The patch this nanobody covers is mostly helical and largely nonpolar, made of alanines, prolines and larger hydrophobic side chains. It belongs to a DUF6973 domain-containing protein from Streptomyces. None of these binders has been made or tested, so every structure and binding effect here is a prediction.

Target sequence: MLMIWEFKRIGGTRALEPTAGQALAYPVLLDPSYLTNYMTKSEAAYCAWNPIDCTYAWDSSKKALAQARSWYVDSTLYKGIGDAFRHCYWNGRMEIRLSTDDAYQFATRHESDSRGVDKEMDMRNNSIGRGIGRSKTGQSSATTKVRDACRSAQRQGKLWITRNGSLVRSSS

Starting nanobody: QVQLVESGGGLVQPGGRLRLSCAASGFTLNVFVHQWYRQSPGTERELVAAIIVSLEVTDYGDSVKGRFTISRDNAKTTVYLEMNSLKPEDTATYYCSAFENLQLYWGRGTQVTVSS

Backbone model:
């Protein structure tokens, strides 16, 4: 990633412009068809309007999944504690880098095809993750602090999982 | 070399129709999103329509929803903005954009004037 970017809002859309300063790395952005294979319709409409924020949200999703796979066994990545951690970390990362409204919109629209207890689980963990992100915004190493806080929240039973069709705390 | 060229602007009476075209060339990867913006003198550029190319999922600004339609040709080299029920407040320079490979590209714009 060799381009230097600065975010600029244009009619509700942030746009990358070449600027002096830091290069930003967005490795998932070389194949936009990959991004669209995993979107809900509602999420895709928001991405059409907010393409730069969308690429941040997707990069955050990939990094949250990678971290969850590193720390949690595969069986917990579906409705279990790994899944709860992943949603927390994803939303905390988005909160640090995007506005609260954008982080909320991406997460909520991503869950728009889910129903029942699974949707409620994800919506709760997403909200908790954004709260953690807000508490770390502007701090040095904010992303690492969000990651560690989400793992701690999972271990302390502050996140939610699905068990036998019911929502229970992540320590159950 | 990446190019976006708008055409189809002009003078039209209120209630009229116009179809803007944006010819896109020189992109080396698939374009993720095309957008149409407009700008009147003394205002900031306003996003009015957008399309995710691979899904053909669209969205519109509230002021144009139901009146404007963004689309693209089968060869995916031209993007259109169909503008119906035009109002004097739609008077602006209209710009096509493309988002590809972390870069937002702009055309030169085409003037639309809605006036009696």
């Amino acid at each position: 990633m060799l381009m230097i970017w600065e975010f600029k809002r244009i009619g509700g859309t942030r746009a990358l412009e070449p600027t002096a300063g830091q290069a930003l790395a967005y490795p998932v952005l070389l194949d936009p068809s990959y991004l669209t294979n995993y979107m809900t319709k509602s999420e895709a409409a928001y991405c059409a309007w907010n393409p730069i924020d969308c690429t941040y949200a997707w990069d955050s999703s990939k990094k949250a999944l990678a971290q969850a796979r590193s720390w949690y066994v595969d069986s917990t990545l579906y409705k279990g504690i790994g899944d709860a951690f992943r949603h927390c970390y994803w939303n905390g990362r988005m909160e640090i880098r995007l506005s609260t409204d954008d982080a909320y919109q991406f997460a909520t629209r991503h869950e728009s095809d889910s129903r029942g207890v699974d949707k409620e689980m994800d919506m709760r963990n997403n909200s908790i993750g954004r709260g953690i992100g807000r508490s770390k915004t502007g701090q040095s190493s904010a992303t690492t602090k969000v990651r560690d806080a989400c793992r701690s929240a999972q271990r302390q039973g502050k996140l939610w999982i699905t068990r036998n069709g019911s929502l229970v705390r992540s320590s159950s | 070399q990446v190019q976006l060229v708008e055409s189809g602007g002009g003078l039209v009476q209120p209630g009229g129709r116009l179809r803007l075209s944006c010819a896109a060339s020189g992109f080396t990867l698939n374009v993720f999103v095309h957008q149409w913006y407009r700008q009147s003198p003394g205002t900031e550029r306003e996003l009015v329509a957008a399309i995710i190319v691979s899904l053909e999922v669209t969205d519109y600004g509230d002021s144009v929803k139901g009146r404007f339609t963004i689309s693209r040709d089968n060869a995916k080299t031209t993007v259109y903005l169909e503008m119906n029920s035009l109002k004097p407040e739609d008077t602006a320079t209209y710009y096509c954009s493309a988002f590809e490979n972390l870069q937002l590209y702009w055309g030169r714009g085409t003037q639309v004037t809605v006036s009696s």

Residues are numbered sequentially along each chain, without an antibody numbering scheme. Every swap is in the binder, and target residues are marked as such. Each step is compared with the template, the best design up to that point.

What does S54->Y/T58->I do in CDR2? The pair comes out behind in the prediction. S54 only grazes target T36, whereas Y54 lies against target P32, a contact that binder F32 loses. I58 gives up threonine's faint touch on target A45. The tyrosine may simply displace a neighbor, though either swap could be responsible.

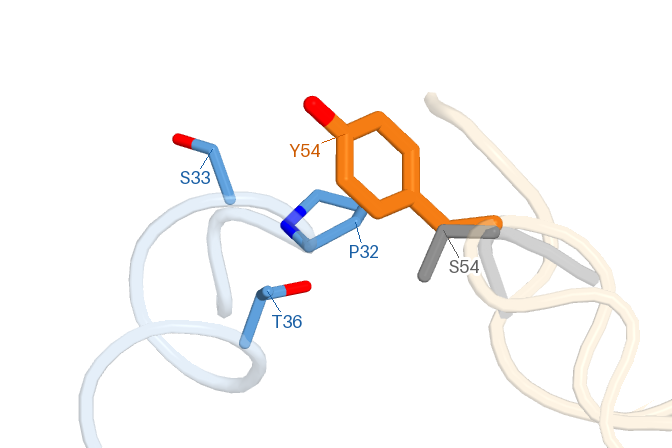
S54->Y near target P32, S33 and T36, with the old side chain gray, the new one orange and target residues blue. These views use one predicted model apiece and draw its polar contacts as dashes; the description keeps to bonds found in a majority of the models.

How does L104->F fare in CDR3? It is predicted to bind more tightly. The leucine rests on target A15, while the phenylalanine settles on target P51 and I52. A broad ring plausibly covers this nonpolar pair well enough to outweigh binder V33 losing touch with the same proline. F104 joins the template.

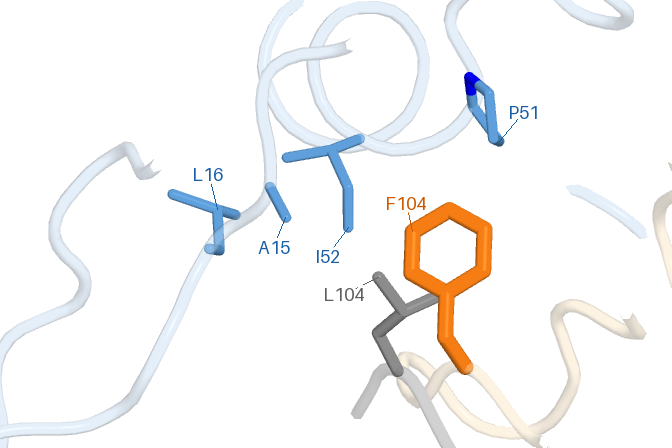
L104->F with target A15, L16, P51 and I52.

What follows from V33->L in CDR1 together with L102->H in CDR3? The variant scores far below the template. V33 normally meets target A48, and L102 meets target T55, but now no reliable binding pose emerges. Crowding by leucine or the polarity of histidine could be the cause, and this step cannot separate them.

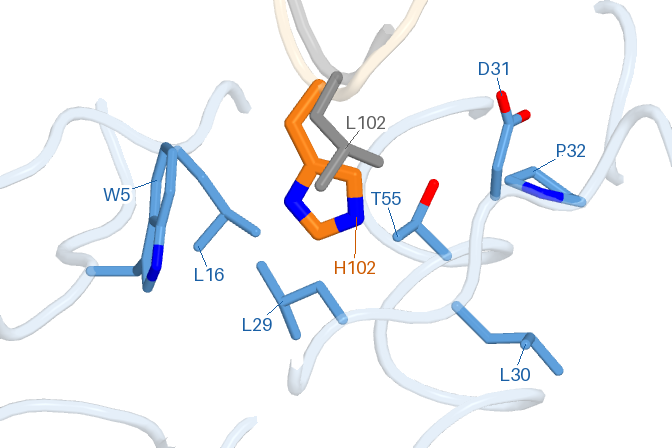
L102->H, overlaid on the template's pose, among target residues including L29, L30 and T55.

And Q35->I/F104->W, in CDR1 and CDR3? These swaps are expected to reduce affinity sharply, and the complex cannot be placed with confidence. Isoleucine cannot make the hydrogen bond that Q35 gives to the backbone of target A48. Tryptophan may also be too large for the spot on target P51 and I52.

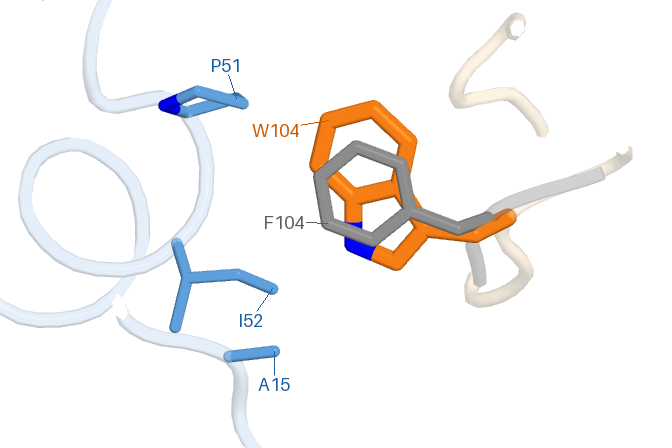
F104->W, overlaid on the template's pose, beside target A15, P51 and I52.

What is the effect of adding a hydroxyl in CDR1 with F32->Y? The prediction is about level, and the template keeps F32. The ring stays on target P51 but trades target P32 and M39 for target L30 and L35, which binder L55 now reaches too. One set of nonpolar partners seems about as useful as the other.

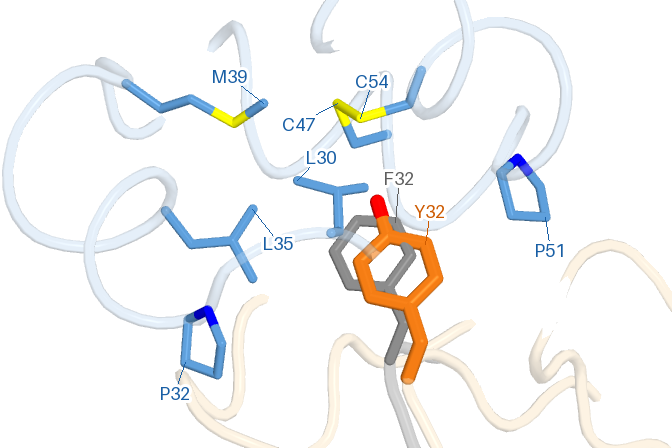
F32->Y with target residues including L30, P32, L35, M39 and P51.

How does CDR2 respond to A50->L? The design falls far behind in the prediction, with no dependable pose. The alanine's methyl group sits directly against target A48 and W49. There is probably no room for more, so a leucine would hold the two surfaces apart.

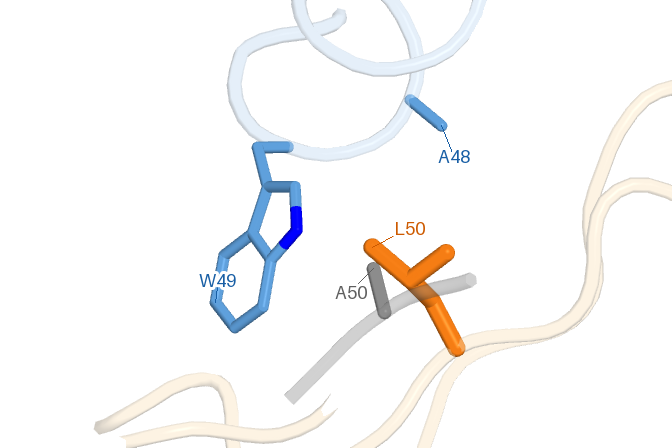
A50->L next to target A48 and W49.

What about Q35->W in CDR1? Binding is predicted to be much weaker, and the binder's placement becomes uncertain. A rigid indole is unlikely to reproduce glutamine's hydrogen bond to the backbone of target A48. The isoleucine tried earlier also removes the amide, but this swap shows that changing position 35 alone can upset the modelled complex.

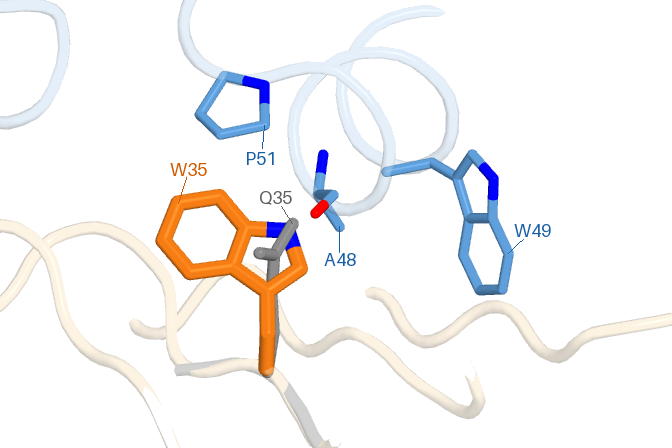
Q35->W, overlaid on the template's pose, near target A48, W49 and P51.

Where does N101->H, in CDR3, leave the design? It scores about even with the template and is not carried forward. Neither asparagine nor histidine holds a lasting contact with the target, so exchanging these polar side chains has little evident effect.

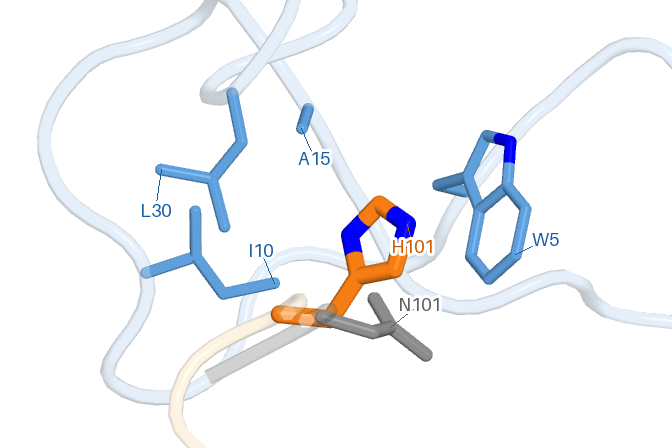
N101->H with target W5, I10, A15 and L30, the template overlaid on the variant's pose.

What happens with F32->M in CDR1 plus D59->L in CDR2? The pair is expected to reduce affinity greatly, and no trustworthy pose is found. A flexible chain replaces the ring that covers target P32, M39 and P51, while a nonpolar branch replaces the aspartate beside target W49. Either change might loosen the fit.

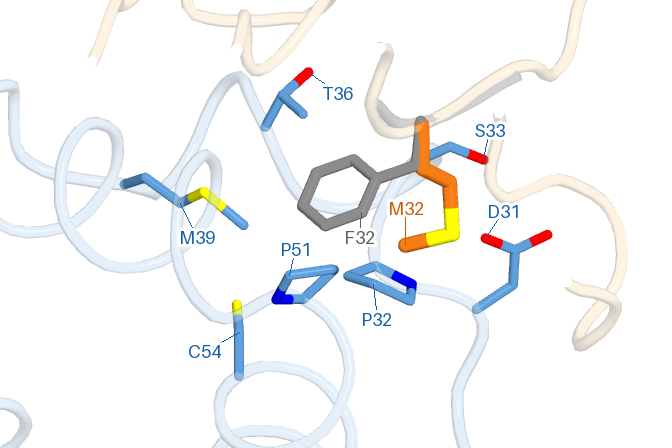
F32->M, overlaid on the template's pose, near target residues including P32, M39 and P51.

How do D59->I in CDR2 and F99->K in CDR3 do together? They score far below the template, leaving the binding geometry unresolved. Lysine brings a charge to where F99 lies on target P51 and I52, a likely mismatch. The aspartate next to target W49 is also gone, so the blame cannot be assigned.

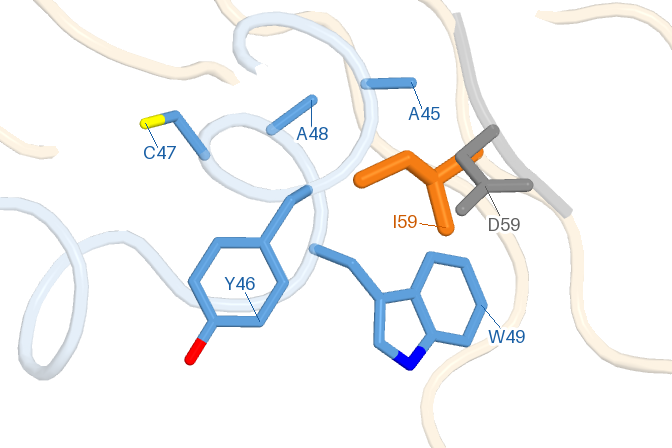
D59->I, overlaid on the template's pose, along target A45 to W49.

What does V33->L do by itself? It is predicted to bind far more weakly. The leucine keeps valine's contact with target A48 and adds target P51, but the binder shifts. The longer side chain probably acts as a wedge in a tight space. This swap could account for the earlier result with L102->H, leaving the histidine's effect unknown.

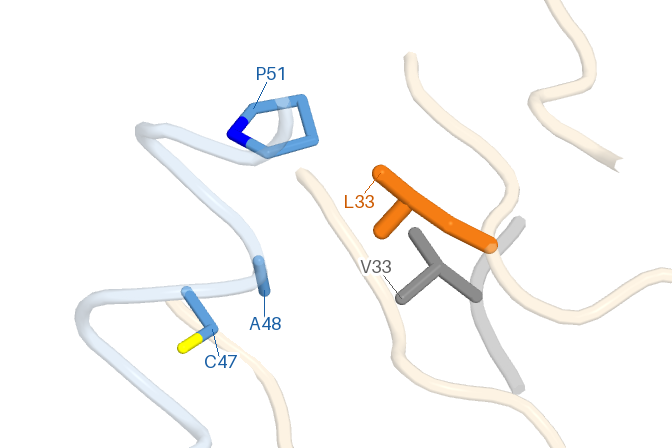
V33->L with target C47, A48 and P51.

How does I52->F/S54->A play out in CDR2? The pair comes out ahead in the prediction. F52 keeps the isoleucine's contacts with target A44, C47 and A48 and extends to target L35 and M39. Where serine skims target T36, A54 meets target L30.

The binder also repositions: its N30 reaches target L30 and its F32 reaches target Y26 and L29, while its L55 leaves target T36. Fuller coverage of the nonpolar surface is a likely explanation, although neither swap is tested alone. Both enter the template.

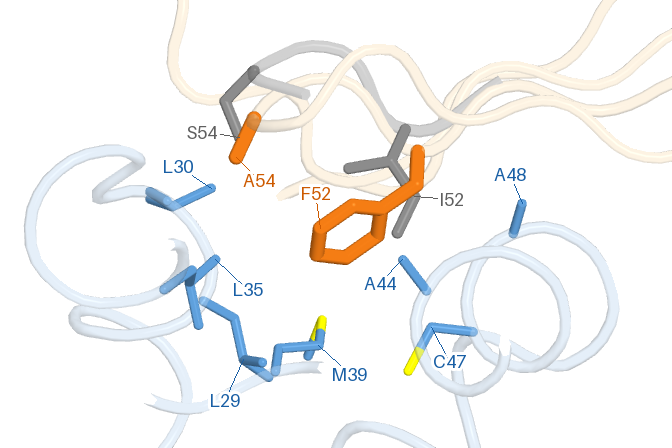
I52->F/S54->A with target residues including L30, L35, M39 and A48, the earlier binder overlaid on the variant's pose.

What comes of N30->D in CDR1 with E100->V in CDR3? Predicted affinity is essentially unchanged, so the template stands. Aspartate, close to asparagine in shape, rests on target L30 in the same way. Valine, like glutamate, only brushes target Y26. Charge seems to matter little here, unless the effects cancel.

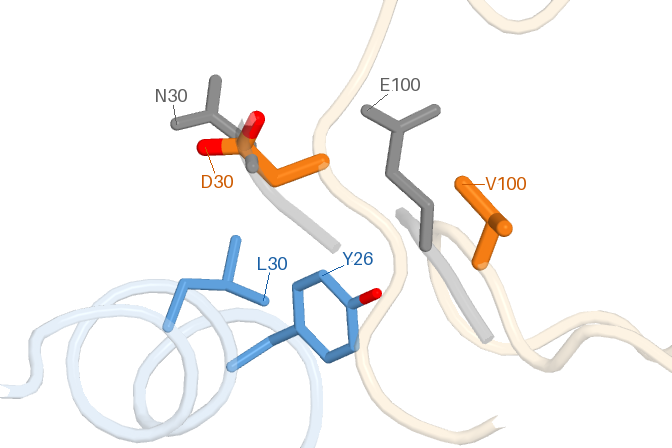
N30->D/E100->V with target Y26 and L30.

And N30->S in CDR1 with I51->K in CDR2? This variant scores below the template. The shorter serine lets go of target L30, while position 51 stays marginal to target A48. The binder moves, gaining contacts with target T36, K41 and A44, but its F32 leaves target Y26 and L29 and its V33 leaves target P51. The exchange looks unfavorable, whichever swap drives it.

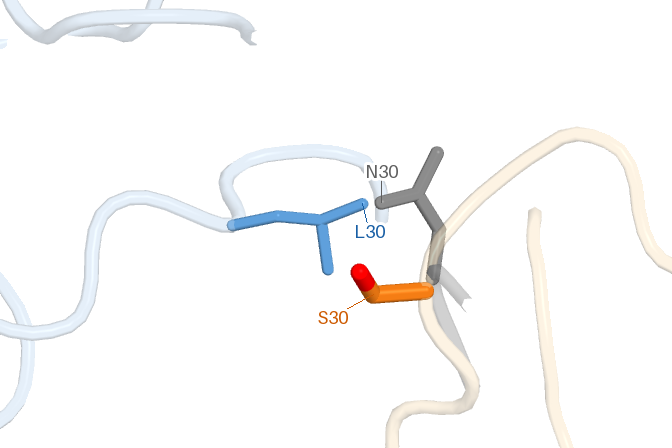
N30->S beside target L30, with the template overlaid on the variant's pose.

What does D59->P do in CDR2? It is expected to reduce affinity. Proline retains the aspartate's contacts with target A45 and W49 and adds target A48. However, the pose changes, taking binder F32 off target Y26 and L29 and binder A54 off target L30. Proline's backbone constraint may be tilting the binder away from that edge of the patch.

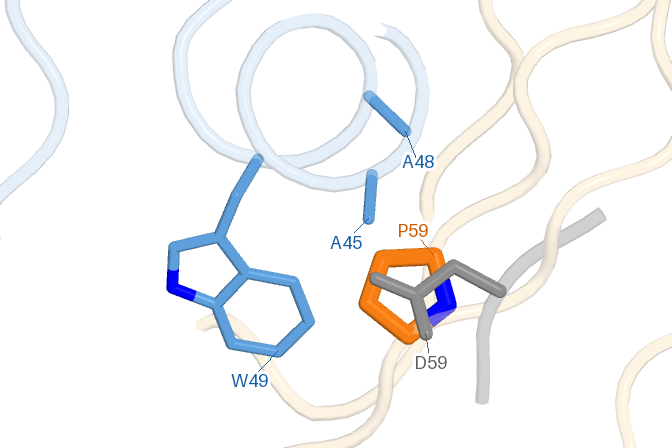
D59->P with target A45, A48 and W49.

How does V33->F/A54->V fare across CDR1 and CDR2? It lands far behind in the prediction. F33 adds target C47 to valine's partners, target A48 and P51, and position 54 moves from target L30 to L35. The displaced binder picks up target P32, T36 and K41 but loses its N30 and F32 contacts with target Y26, L29 and L30. Crowding at 33 would agree with the leucine result, though V54 may contribute.

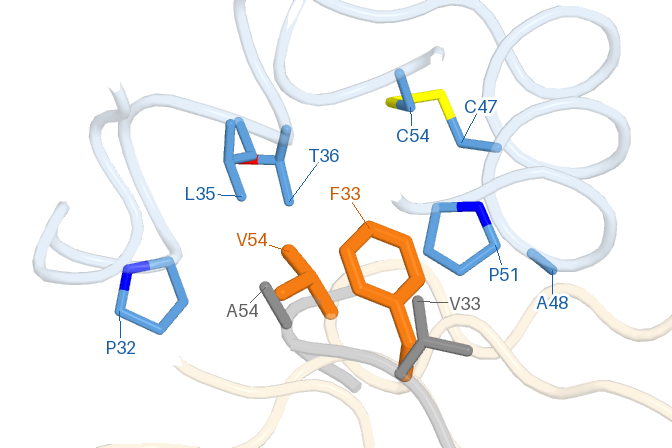
V33->F/A54->V with target residues including L35, C47, A48 and P51.

What about the isomeric swap L102->I in CDR3? Binding is predicted to be weaker. Leucine lies against target Y26 and T55, whereas isoleucine only skims target L16, Y26 and P27. As the binder shifts, its F32 trades target Y26 and L29 for L30 and L35, its N30 leaves target L30, and its Q103 finds target W5. Branching nearer the backbone seems to suit this spot less well.

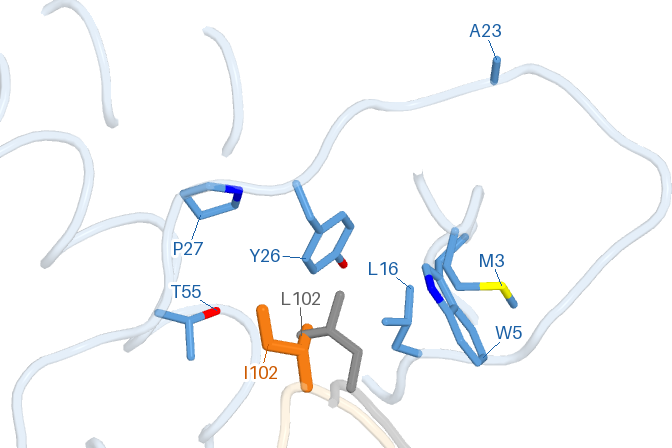
L102->I with target residues including L16, Y26, P27 and T55.

What results from D59->I in CDR2 with N101->I in CDR3? The design scores far below the template and has no convincing pose. In this template D59 lies on target A45 and W49, and the backbone of N101 hydrogen-bonds to target Y26. Isoleucine could keep a backbone bond but might reshape the loop. Every replacement of D59 has fallen behind, which casts suspicion there, though only proline is tested alone.

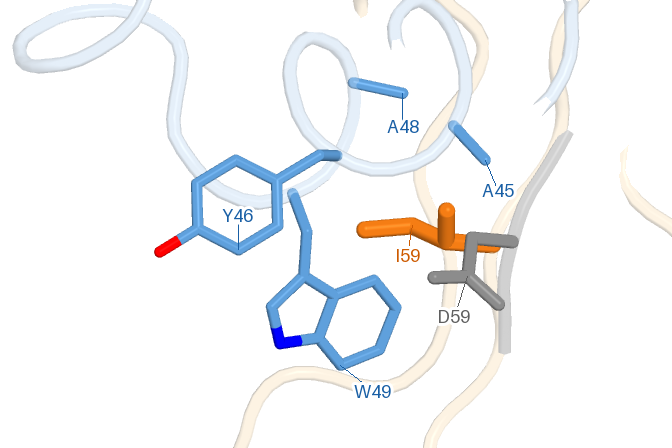
D59->I, overlaid on the template's pose, near target A45, Y46, A48 and W49.

The best design overall carries I52->F/S54->A/L104->F. It comes out far ahead of the starting nanobody in the prediction, with a confidently modelled interface.

Final sequence: QVQLVESGGGLVQPGGRLRLSCAASGFTLNVFVHQWYRQSPGTERELVAAIFVALEVTDYGDSVKGRFTISRDNAKTTVYLEMNSLKPEDTATYYCSAFENLQFYWGRGTQVTVSS

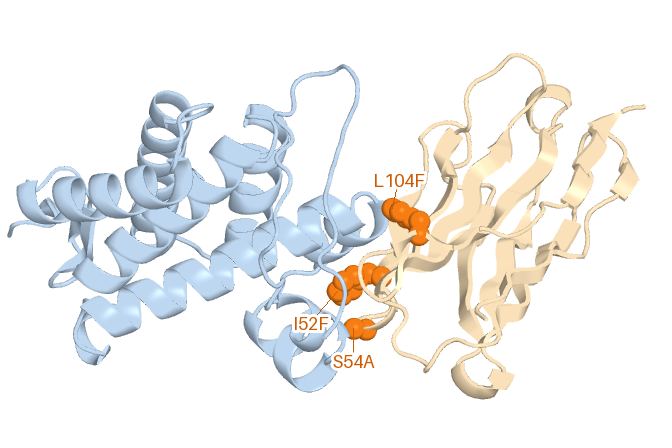
The whole final complex, with the target pale blue, the binder pale orange and the side chains that differ from the start as orange spheres.

On this target, the predictions favor a close-fitting center surrounded by aromatic rings. Around target A48, W49 and P51, the binder is best served by small side chains at V33 and A50, and by Q35, which hydrogen-bonds to the backbone of target A48 and W49. Further out, binder F99 and F104 cover target P51 and I52, and binder F52 spans target L35, M39, A44, C47 and A48, in a CDR2 that also has a small alanine at 54.

At the edge formed by target Y26, L29 and L30, the predictions favor a ring at binder position 32, leucine at 102, and asparagine or aspartate at 30. Beside target A45 and W49, they favor keeping binder D59. The changes to avoid are extra bulk at 33, 35 or 50, proline at 59 and isoleucine at 102. A new local contact is a poor guide if it comes with a shift that pulls binder F32 away from target Y26 and L29.